# Designing an antibody Fv against a gamma-glutamylcyclotransferase family protein

The target is a gamma-glutamylcyclotransferase family protein from Chitinibacteraceae, or possibly one domain of it. The site combines a helical patch with neighbouring loops and the charged C-terminal tail.

Target sequence: MSELVFVYGTLKQGCSNHHWMDKAPCLGSASTVAHYALYTIQYPFLYDGQALYPVEGEVYRVSMAGLHKLDILEAHPDDYCRRQIPVRLSDGAVVQAWTYFHPQPTGVLLERGVFEEVRR

Starting VH and VL: VH: EVQLVESGGGLVQPGGSLRLSCAASGFTFSSYYMHWVRQAPGKGLEWVASIDPSDGSTSYADSVKGRFTISADTSKNTAYLQMNSLRAEDTAVYYCARDSDDPYWEELFAYWGQGTLVTVSS VL: DIQMTQSPSSLSASVGDRVTITCRASQSIRAGLAWYQQKPGKAPKLLIYSAIFLQSGVPSRFSGSRSGTDFTLTISSLQPEDFATYYCQQYSNIPTTFGQGTKVEIK

In silico complex, binder last:
Amino acid sequence: MSELVFVYGTLKQGCSNHHWMDKAPCLGSASTVAHYALYTIQYPFLYDGQALYPVEGEVYRVSMAGLHKLDILEAHPDDYCRRQIPVRLSDGAVVQAWTYFHPQPTGVLLERGVFEEVRR
Amino acid sequence: EVQLVESGGGLVQPGGSLRLSCAASGFTFSSYYMHWVRQAPGKGLEWVASIDPSDGSTSYADSVKGRFTISADTSKNTAYLQMNSLRAEDTAVYYCARDSDDPYWEELFAYWGQGTLVTVSS
Amino acid sequence: DIQMTQSPSSLSASVGDRVTITCRASQSIRAGLAWYQQKPGKAPKLLIYSAIFLQSGVPSRFSGSRSGTDFTLTISSLQPEDFATYYCQQYSNIPTTFGQGTKVEIK
């Protein structure tokens, strides 16, 4: 069985943890339907305690084994907690995708729902 | 084939100076961070210093800051470690290392030289 | 600075044994952990990066795992060439730091 995952941080194409996606097919860019908050240190925290902006990211199709591998990176459920949320693809389609949230974000609150990782 | 060859180690008195060299080949030198990592006899590994040869930016471990200077000469594909005010606790094998191909993990040491021994003794 | 604590400091094992080495970070490093193998008189060799990913050319009997800030290197069936000292390294935070090492010796 395959699952959809919405990624907004270091798992995105061209970011430091993208290899954890293990070449899973990308369905394209997407934004969250609901509004959330992003906090960052060197990596982002998606927080649902504040409804500020839609969050931009990418949707991938992963296997159940692929999803469990991502749980290792995110230390689910003890650190990040995933749940399915509606996200809107660039063609306007809305899909349900697993998304990692953090209940206790730290760092700087971003003014927009866009995370950009500093590159070498 | 990536190769890193250290040289310049030896015996030096406390307070003295020594310059280590790391000759690099098999890759585009300016595209990768270069590092020095040391290992005291019978002990573990300690990062010492890093340089980005493309812009000359550097970083140092607190234990060597102000005493050691890392530099790079891109025309010679060589990194250097100038060690001043040497102390007994600086006695170690000094390894030159190159980062991995991952652009976000500058201190993931995928390639290592053979090491050069520095002994600081009266 | 992030302290990396390895256990055990040493172990004795026989060829064919399953060997497990543990490394604990003093604070979260996510998956920014590497494992190295070092034989006497040689430079360290990278085995595992990002906690669970095998470096190219490393035999599949090596594997890594993570649970929170606890990381494990496992050798599923120890071979004669695996007797060495093993180090973990966190490279998530500056400065990068290493565990103190685990020596794997022949029984």
């Amino acid at each position: 069985m395959s699952e959809l995952v919405f990624v907004y941080g270091t798992l995105k194409q061209g970011c430091s943890n993208h290899h954890w996606m293990d070449k899973a097919p990308c369905l394209g860019s997407a934004s969250t339907v609901a509004h959330y908050a992003l906090y960052t240190i060197q990596y982002p925290f998606l927080y649902d305690g504040q409804a500020l902006y839609p969050v931009e990211g990418e949707v991938y199709r992963v296997s159940m084994a692929g999803l469990h591998k991502l749980d290792i990176l995110e230390a689910h459920p003890d650190d990040y907690c995933r749940r399915q949320i509606p996200v809107r693809l660039s063609d306007g389609a809305v899909v349900q995708a697993w998304t990692y949230f953090h209940p206790q974000p730290t760092g700087v609150l971003l003014e927009r729902g866009v995370f950009e990782e500093v590159r070498r | 084939e990536v190769q890193l060859v250290e040289s310049g180690g030896g015996l030096v008195q406390p307070g003295g100076s020594l310059r280590l060299s790391c000759a690099a080949s098999g890759f585009t030198f300016s595209s990768y961070y270069m590092h020095w990592v040391r290992q005291a006899p019978g002990k573990g590994l300690e990062w010492v210093a890093s340089i980005d040869p493309s812009d000359g930016s550097t970083s140092y471990a607190d234990s060597v800051k102000g005493r050691f200077t890392i530099s790079a000469d891109t025309s010679k594909n060589t990194a250097y470690l100038q060690m001043n005010s040497l102390r007994a606790e600086d006695t170690a094998v000094y390894y030159c290392a190159r980062d991995s191909d991952d652009p976000y993990w500058e201190e993931l040491f995928a390639y290592w030289g053979q090491g050069t021994l520095v002994t600081v003794s009266s | 600075d992030i302290q990396m604590t390895q256990s055990p400091s040493s172990l004795s094992a026989s060829v064919g044994d399953r060997v497990t080495i543990t490394c604990r970070a003093s604070q979260s490093i996510r998956a920014g952990l590497a494992w190295y193998q070092q034989k006497p008189g040689k430079a360290p060799k990278l085995l595992i990066y990002s906690a669970i990913f095998l470096q190219s050319g490393v035999p599949s009997r090596f594997s890594g795992s993570r649970s929170g800030t606890d990381f494990t290197l496992t050798i599923s069936s120890l071979q004669p060439e695996d007797f060495a000292t093993y180090y973990c390294q966190q490279y998530s935070n500056i400065p990068t730091t290493f565990g103190q090492g685990t020596k794997v010796e022949i029984k």

Numbering runs sequentially along each chain, without an antibody scheme. All structures and outcomes here are computed predictions, not laboratory measurements.

At the start, VL covers the target's helical residues His19, Trp20, Lys69 and Ile72 to Glu74. CDR-H3 of VH meets the target loop from Gly14 to Ser16 and the tail ending in Arg119 and Arg120.

## CDR-H3 at the tail, VL at the helices

Step 1 changes VH glutamate 106 to tyrosine, and the predicted interaction with the target is weakened. The glutamate rests against target Arg120, so losing a negative charge near the basic tail may be the cost. The tyrosine cannot be placed reliably.

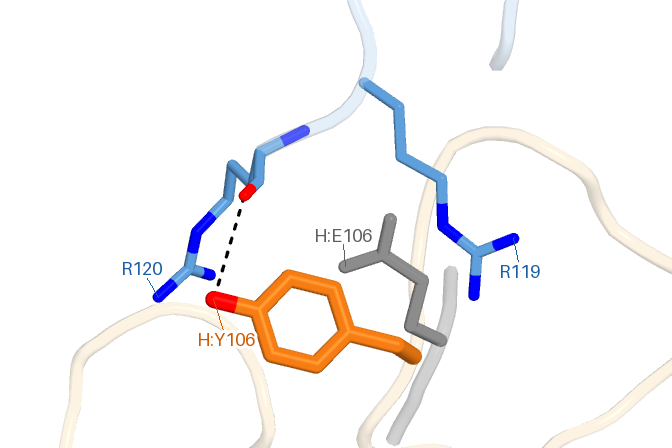
VH glutamate 106 to tyrosine near target Arg119 and Arg120, with the old side chain gray, the new one orange and target residues blue. Each close-up shows one of several predicted models, with close polar atoms joined by dashes; the text follows the consensus of the predictions, so the two can differ.

With VL phenylalanine 53 changed to valine in step 2, the interaction is expected to be strongly disfavoured. The phenyl ring lies against target His19 and Trp20. A short, branched valine probably cannot cover those rings, though its own position is uncertain.

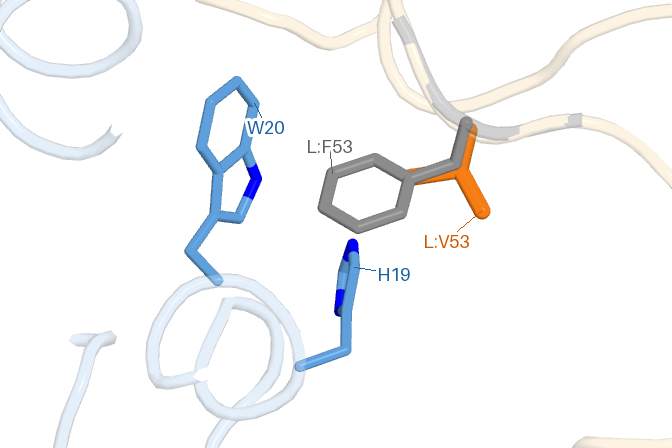
VL phenylalanine 53 to valine, overlaid on the earlier pose beside target His19 and Trp20.

If VL serine 50 goes to leucine, as in step 3, binding is predicted to weaken. The serine hydrogen-bonds to target His19 and fits against both it and Trp20. Leucine has no hydroxyl and may crowd this spot, but there is no dependable geometry to confirm that.

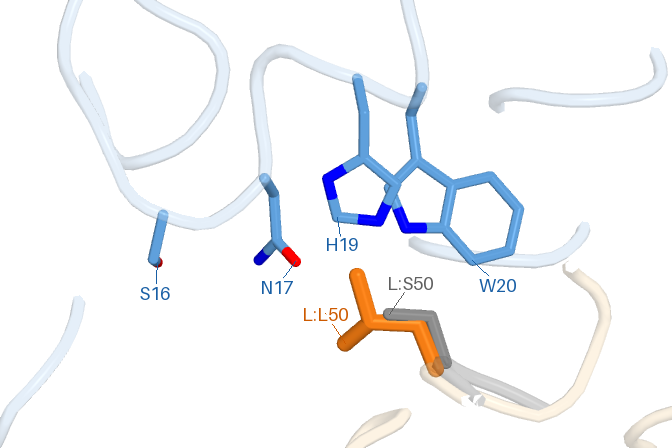
VL serine 50 to leucine, overlaid on the earlier pose near target Ser16, Asn17, His19 and Trp20.

Step 4 takes VH glutamate 106 to isoleucine, and modelled recognition is poorer than in the best design so far. The new contacts are unresolved. As with tyrosine, removing the acid beside target Arg120 is a plausible cause.

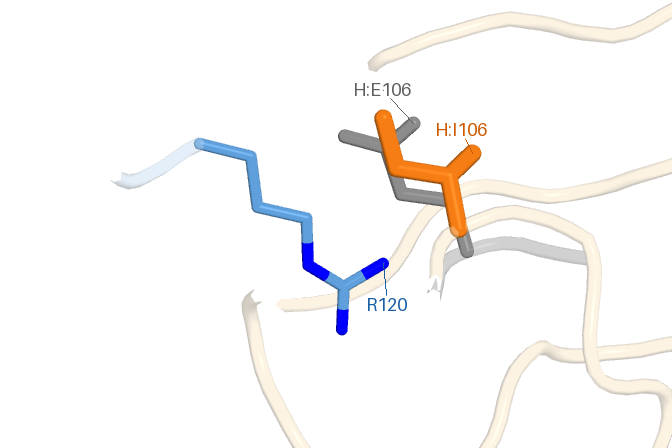
VH glutamate 106 to isoleucine beside target Arg120.

Once VL arginine 30 is changed to tyrosine in step 5, the Fv is predicted to bind much more loosely. The arginine leans on target Tyr43 and forms a salt bridge with target Glu74. Tyrosine finds no clear placement, and its inability to supply that charge pair probably matters.

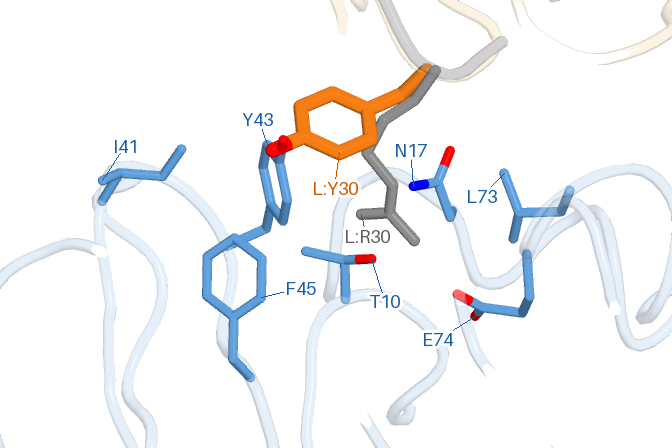
VL arginine 30 to tyrosine, overlaid on the earlier pose among target residues including Tyr43 and Glu74.

In step 6, VL phenylalanine 53 to arginine strongly disfavours computed binding. The resulting arrangement is uncertain, but a flexible, charged chain seems a poor substitute for a phenyl ring against target His19 and Trp20.

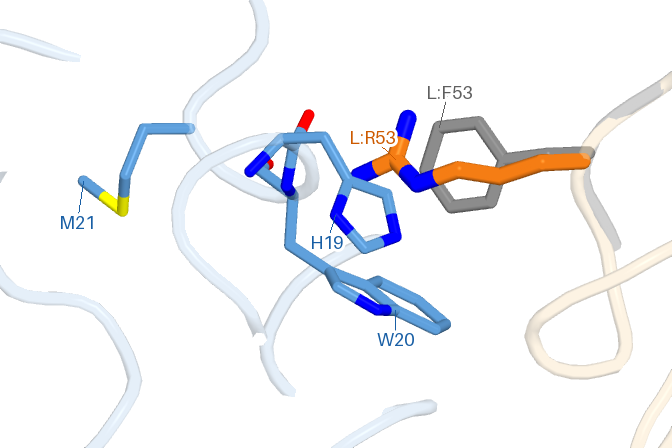
VL phenylalanine 53 to arginine, overlaid on the earlier pose near target His19, Trp20 and Met21.

Step 7 combines VH tyrosine 104 to tryptophan with VL phenylalanine 53 to asparagine, and the predicted interaction is greatly weakened. VH Tyr104 hydrogen-bonds to the backbone of target Gly14 and touches target Cys15, Ser16, Glu117 and Arg119, spanning loop and tail. Tryptophan lacks its hydroxyl, while asparagine removes the VL ring. Neither new residue is placed with confidence, and their effects cannot be separated.

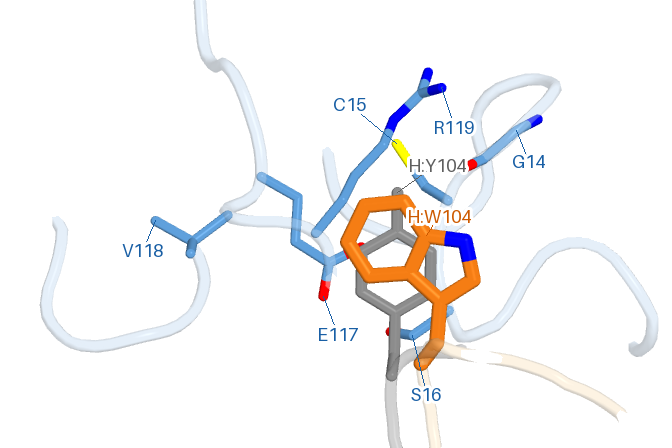
VH tyrosine 104 to tryptophan, overlaid on the earlier pose near target Gly14 to Ser16 and Glu117 to Arg119.

Under step 8, VL phenylalanine 53 to tyrosine plus VL serine 92 to alanine, the interaction is expected to be strongly disfavoured. The serine only grazes target Gln42, and the variant yields no trustworthy contacts. Even an added hydroxyl may be unwelcome by target His19 and Trp20, but the pair does not isolate that effect.

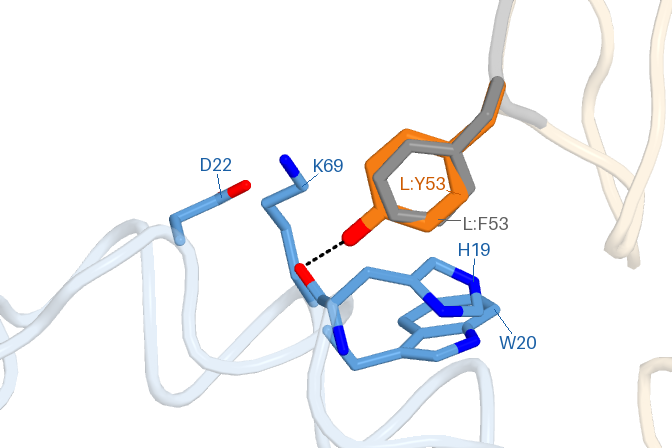
VL phenylalanine 53 to tyrosine near target His19, Trp20, Asp22 and Lys69.

## CDR-H3 around target Ser16 and His19

If VH tryptophan 105 to lysine is introduced, in step 9, binding is predicted to improve. Tryptophan simply lies against target Ser16, whereas lysine hydrogen-bonds to that residue's backbone. A flexible polar residue appears to suit this loop better than a bulky ring. The replacement is carried forward.

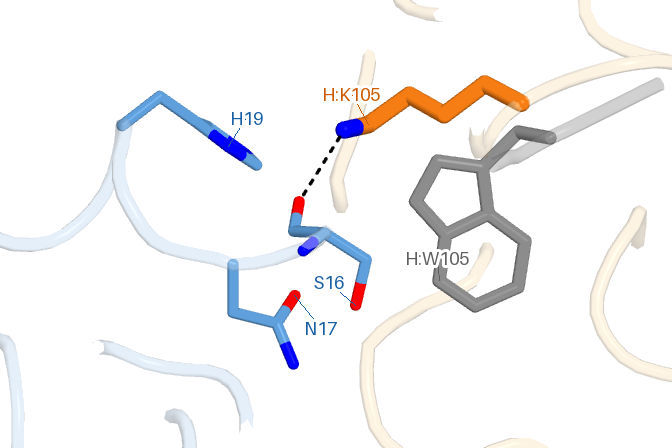
VH tryptophan 105 to lysine near target Ser16, Asn17 and His19.

Step 10 pairs VH aspartate 102 to leucine with VH glutamate 106 to tyrosine, and modelled recognition improves over the best design so far. The aspartate scarcely reaches target Ser16 and His19, while leucine settles against the histidine. Meanwhile the glutamate, by now salt-bridged to target Arg119, gives way to a tyrosine that only brushes Arg119 and Arg120.

Both replacements are kept. The new nonpolar contact is a tempting explanation, since the tyrosine alone fares worse in step 1. That design lacks VH Lys105, however, so neither replacement can be credited separately.

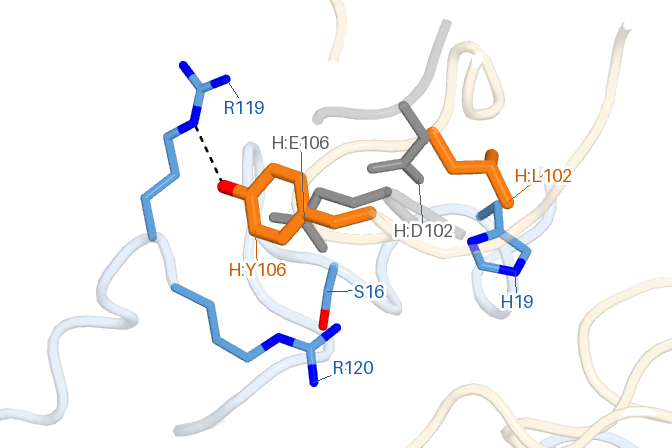
VH aspartate 102 to leucine and glutamate 106 to tyrosine, with target Ser16, His19, Arg119 and Arg120.

## CDR-L1 and the target's arginine tail

Once VL glycine 32 to aspartate is introduced in step 11, the Fv is predicted to bind much more tightly. Neither residue holds a steady target contact, so local contacts do not explain the gain.

Elsewhere, VH Asp52 gains a salt bridge with target Arg119, VH Pro103 meets target Cys15, and VH Tyr106 hydrogen-bonds to the backbone of target Arg120. Replacing a flexible glycine may shift the loops or the way the Fv sits. The aspartate is retained.

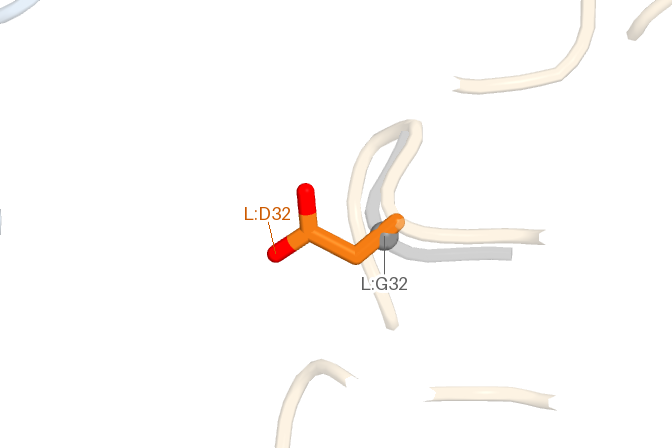
VL glycine 32 to aspartate, with no target residue close enough to draw.

Applied to this design in step 12, VH glutamate 107 to glutamine disfavours predicted binding. Glutamine is similar in size but neutral, and the salt bridge with target Arg120 disappears, as does the hold of VH Tyr106 on that residue. New hydrogen bonds from VH Tyr33 to target Arg119 and from the VL Ser92 backbone to target Arg120 apparently do not compensate.

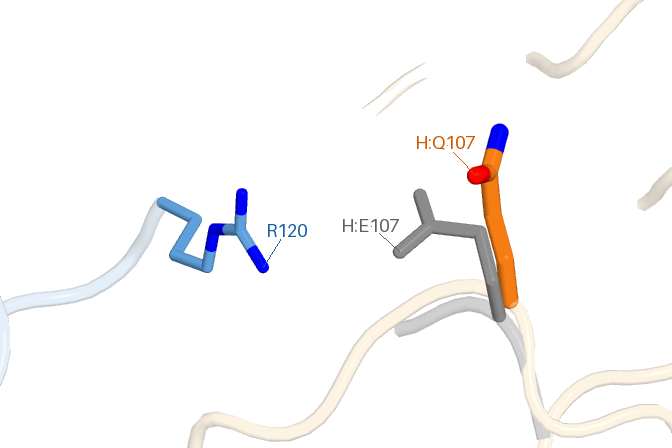
VH glutamate 107 to glutamine beside target Arg120.

## In and around CDR-L2

Step 13 changes VL serine 50 to aspartate, and the predicted interaction is roughly preserved. Aspartate keeps the hydrogen bond to target His19 and adds one to Trp20, but no longer packs against the histidine. The VH Ser31 backbone and VH Lys105 gain hydrogen bonds to target Arg119 and Asn17 respectively, while VH Pro103 loses its packing against target Cys15 and Ser16. The changes seem to cancel, and serine stays.

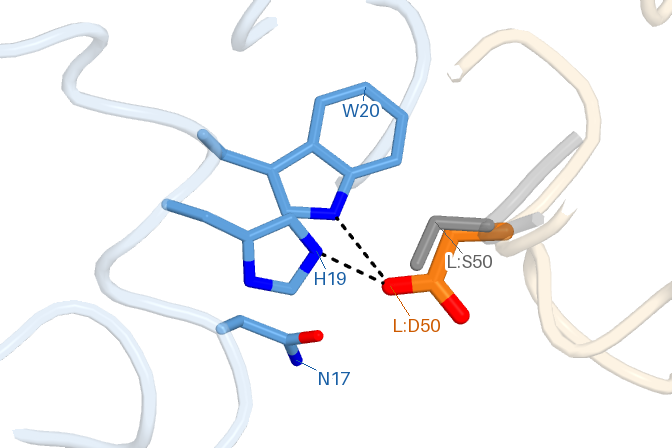
VL serine 50 to aspartate near target Asn17, His19 and Trp20.

Under step 14, VH glutamate 107 to tyrosine with VL tyrosine 49 to glutamine, the interaction is expected to be disfavoured. The framework glutamine turns a glancing contact with target His19 into a hydrogen bond. Target Arg120, though, loses its salt bridge and its hydrogen bond with VH Tyr106, while gaining one with the VL Ser92 backbone. The resemblance to step 12 suggests that the missing charge contributes.

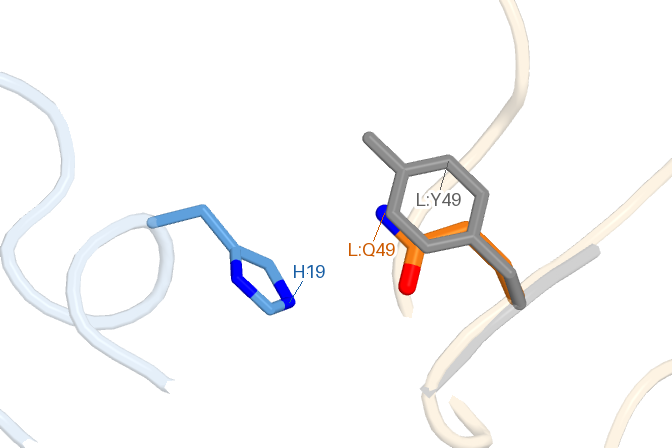
VL tyrosine 49 to glutamine beside target His19.

If VH tyrosine 33 to valine and VL phenylalanine 53 to lysine are introduced in step 15, binding is predicted to weaken sharply. Lysine still lies along target His19 and Trp20 but lacks the contact that phenylalanine now makes with target Lys69, perhaps through charge repulsion. Valine loses the tyrosine's faint touch on the tail.

The VH Asp52 salt bridge and VH Pro103 packing also go, although VH Lys105 reaches target Arg119 and VH Tyr106 bonds to the target Ser16 backbone. Either replacement could contribute, and neither is kept.

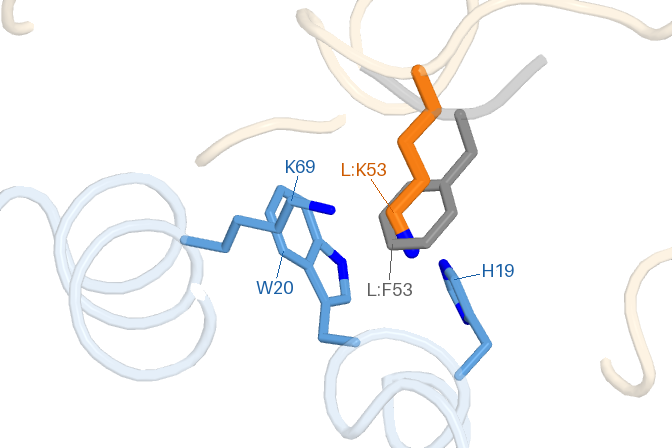
VL phenylalanine 53 to lysine near target His19, Trp20 and Lys69.

## What this target wants

The best design overall carries VH Leu102, Lys105 and Tyr106 with VL Asp32. It is predicted to bind far better than the start, with a confidently modelled interface.

Final VH and VL: VH: EVQLVESGGGLVQPGGSLRLSCAASGFTFSSYYMHWVRQAPGKGLEWVASIDPSDGSTSYADSVKGRFTISADTSKNTAYLQMNSLRAEDTAVYYCARDSDLPYKYELFAYWGQGTLVTVSS VL: DIQMTQSPSSLSASVGDRVTITCRASQSIRADLAWYQQKPGKAPKLLIYSAIFLQSGVPSRFSGSRSGTDFTLTISSLQPEDFATYYCQQYSNIPTTFGQGTKVEIK

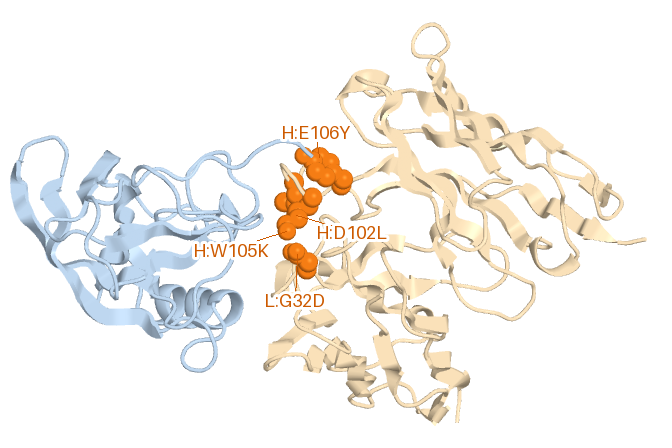
The final complex, with the target pale blue, the Fv pale orange and side chains that differ from the start as orange spheres.

At the helices, the predictions favour phenylalanine at VL 53 against target His19, Trp20 and Lys69, a small hydrogen-bonding residue at VL 50, and arginine at VL 30 opposite target Glu74. VL Ala31, Ile52 and Arg66 add contacts but are untested.

Along the loop and tail, they favour lysine over tryptophan at VH 105 and an acid at VH 107 for target Arg120. VH Asp52 pairs with target Arg119, while VH Pro103 and Tyr104 supply packing. VH Leu102 and Tyr106 are favoured as a pair, and VL Asp32 seems to help indirectly.

The predictions argue against giving up the VL 53 phenyl ring, putting a larger hydrophobic residue at VL 50, or neutralising VL Arg30 or VH Glu107. Extra hydrogen bonds elsewhere should not be assumed to pay for a lost salt bridge.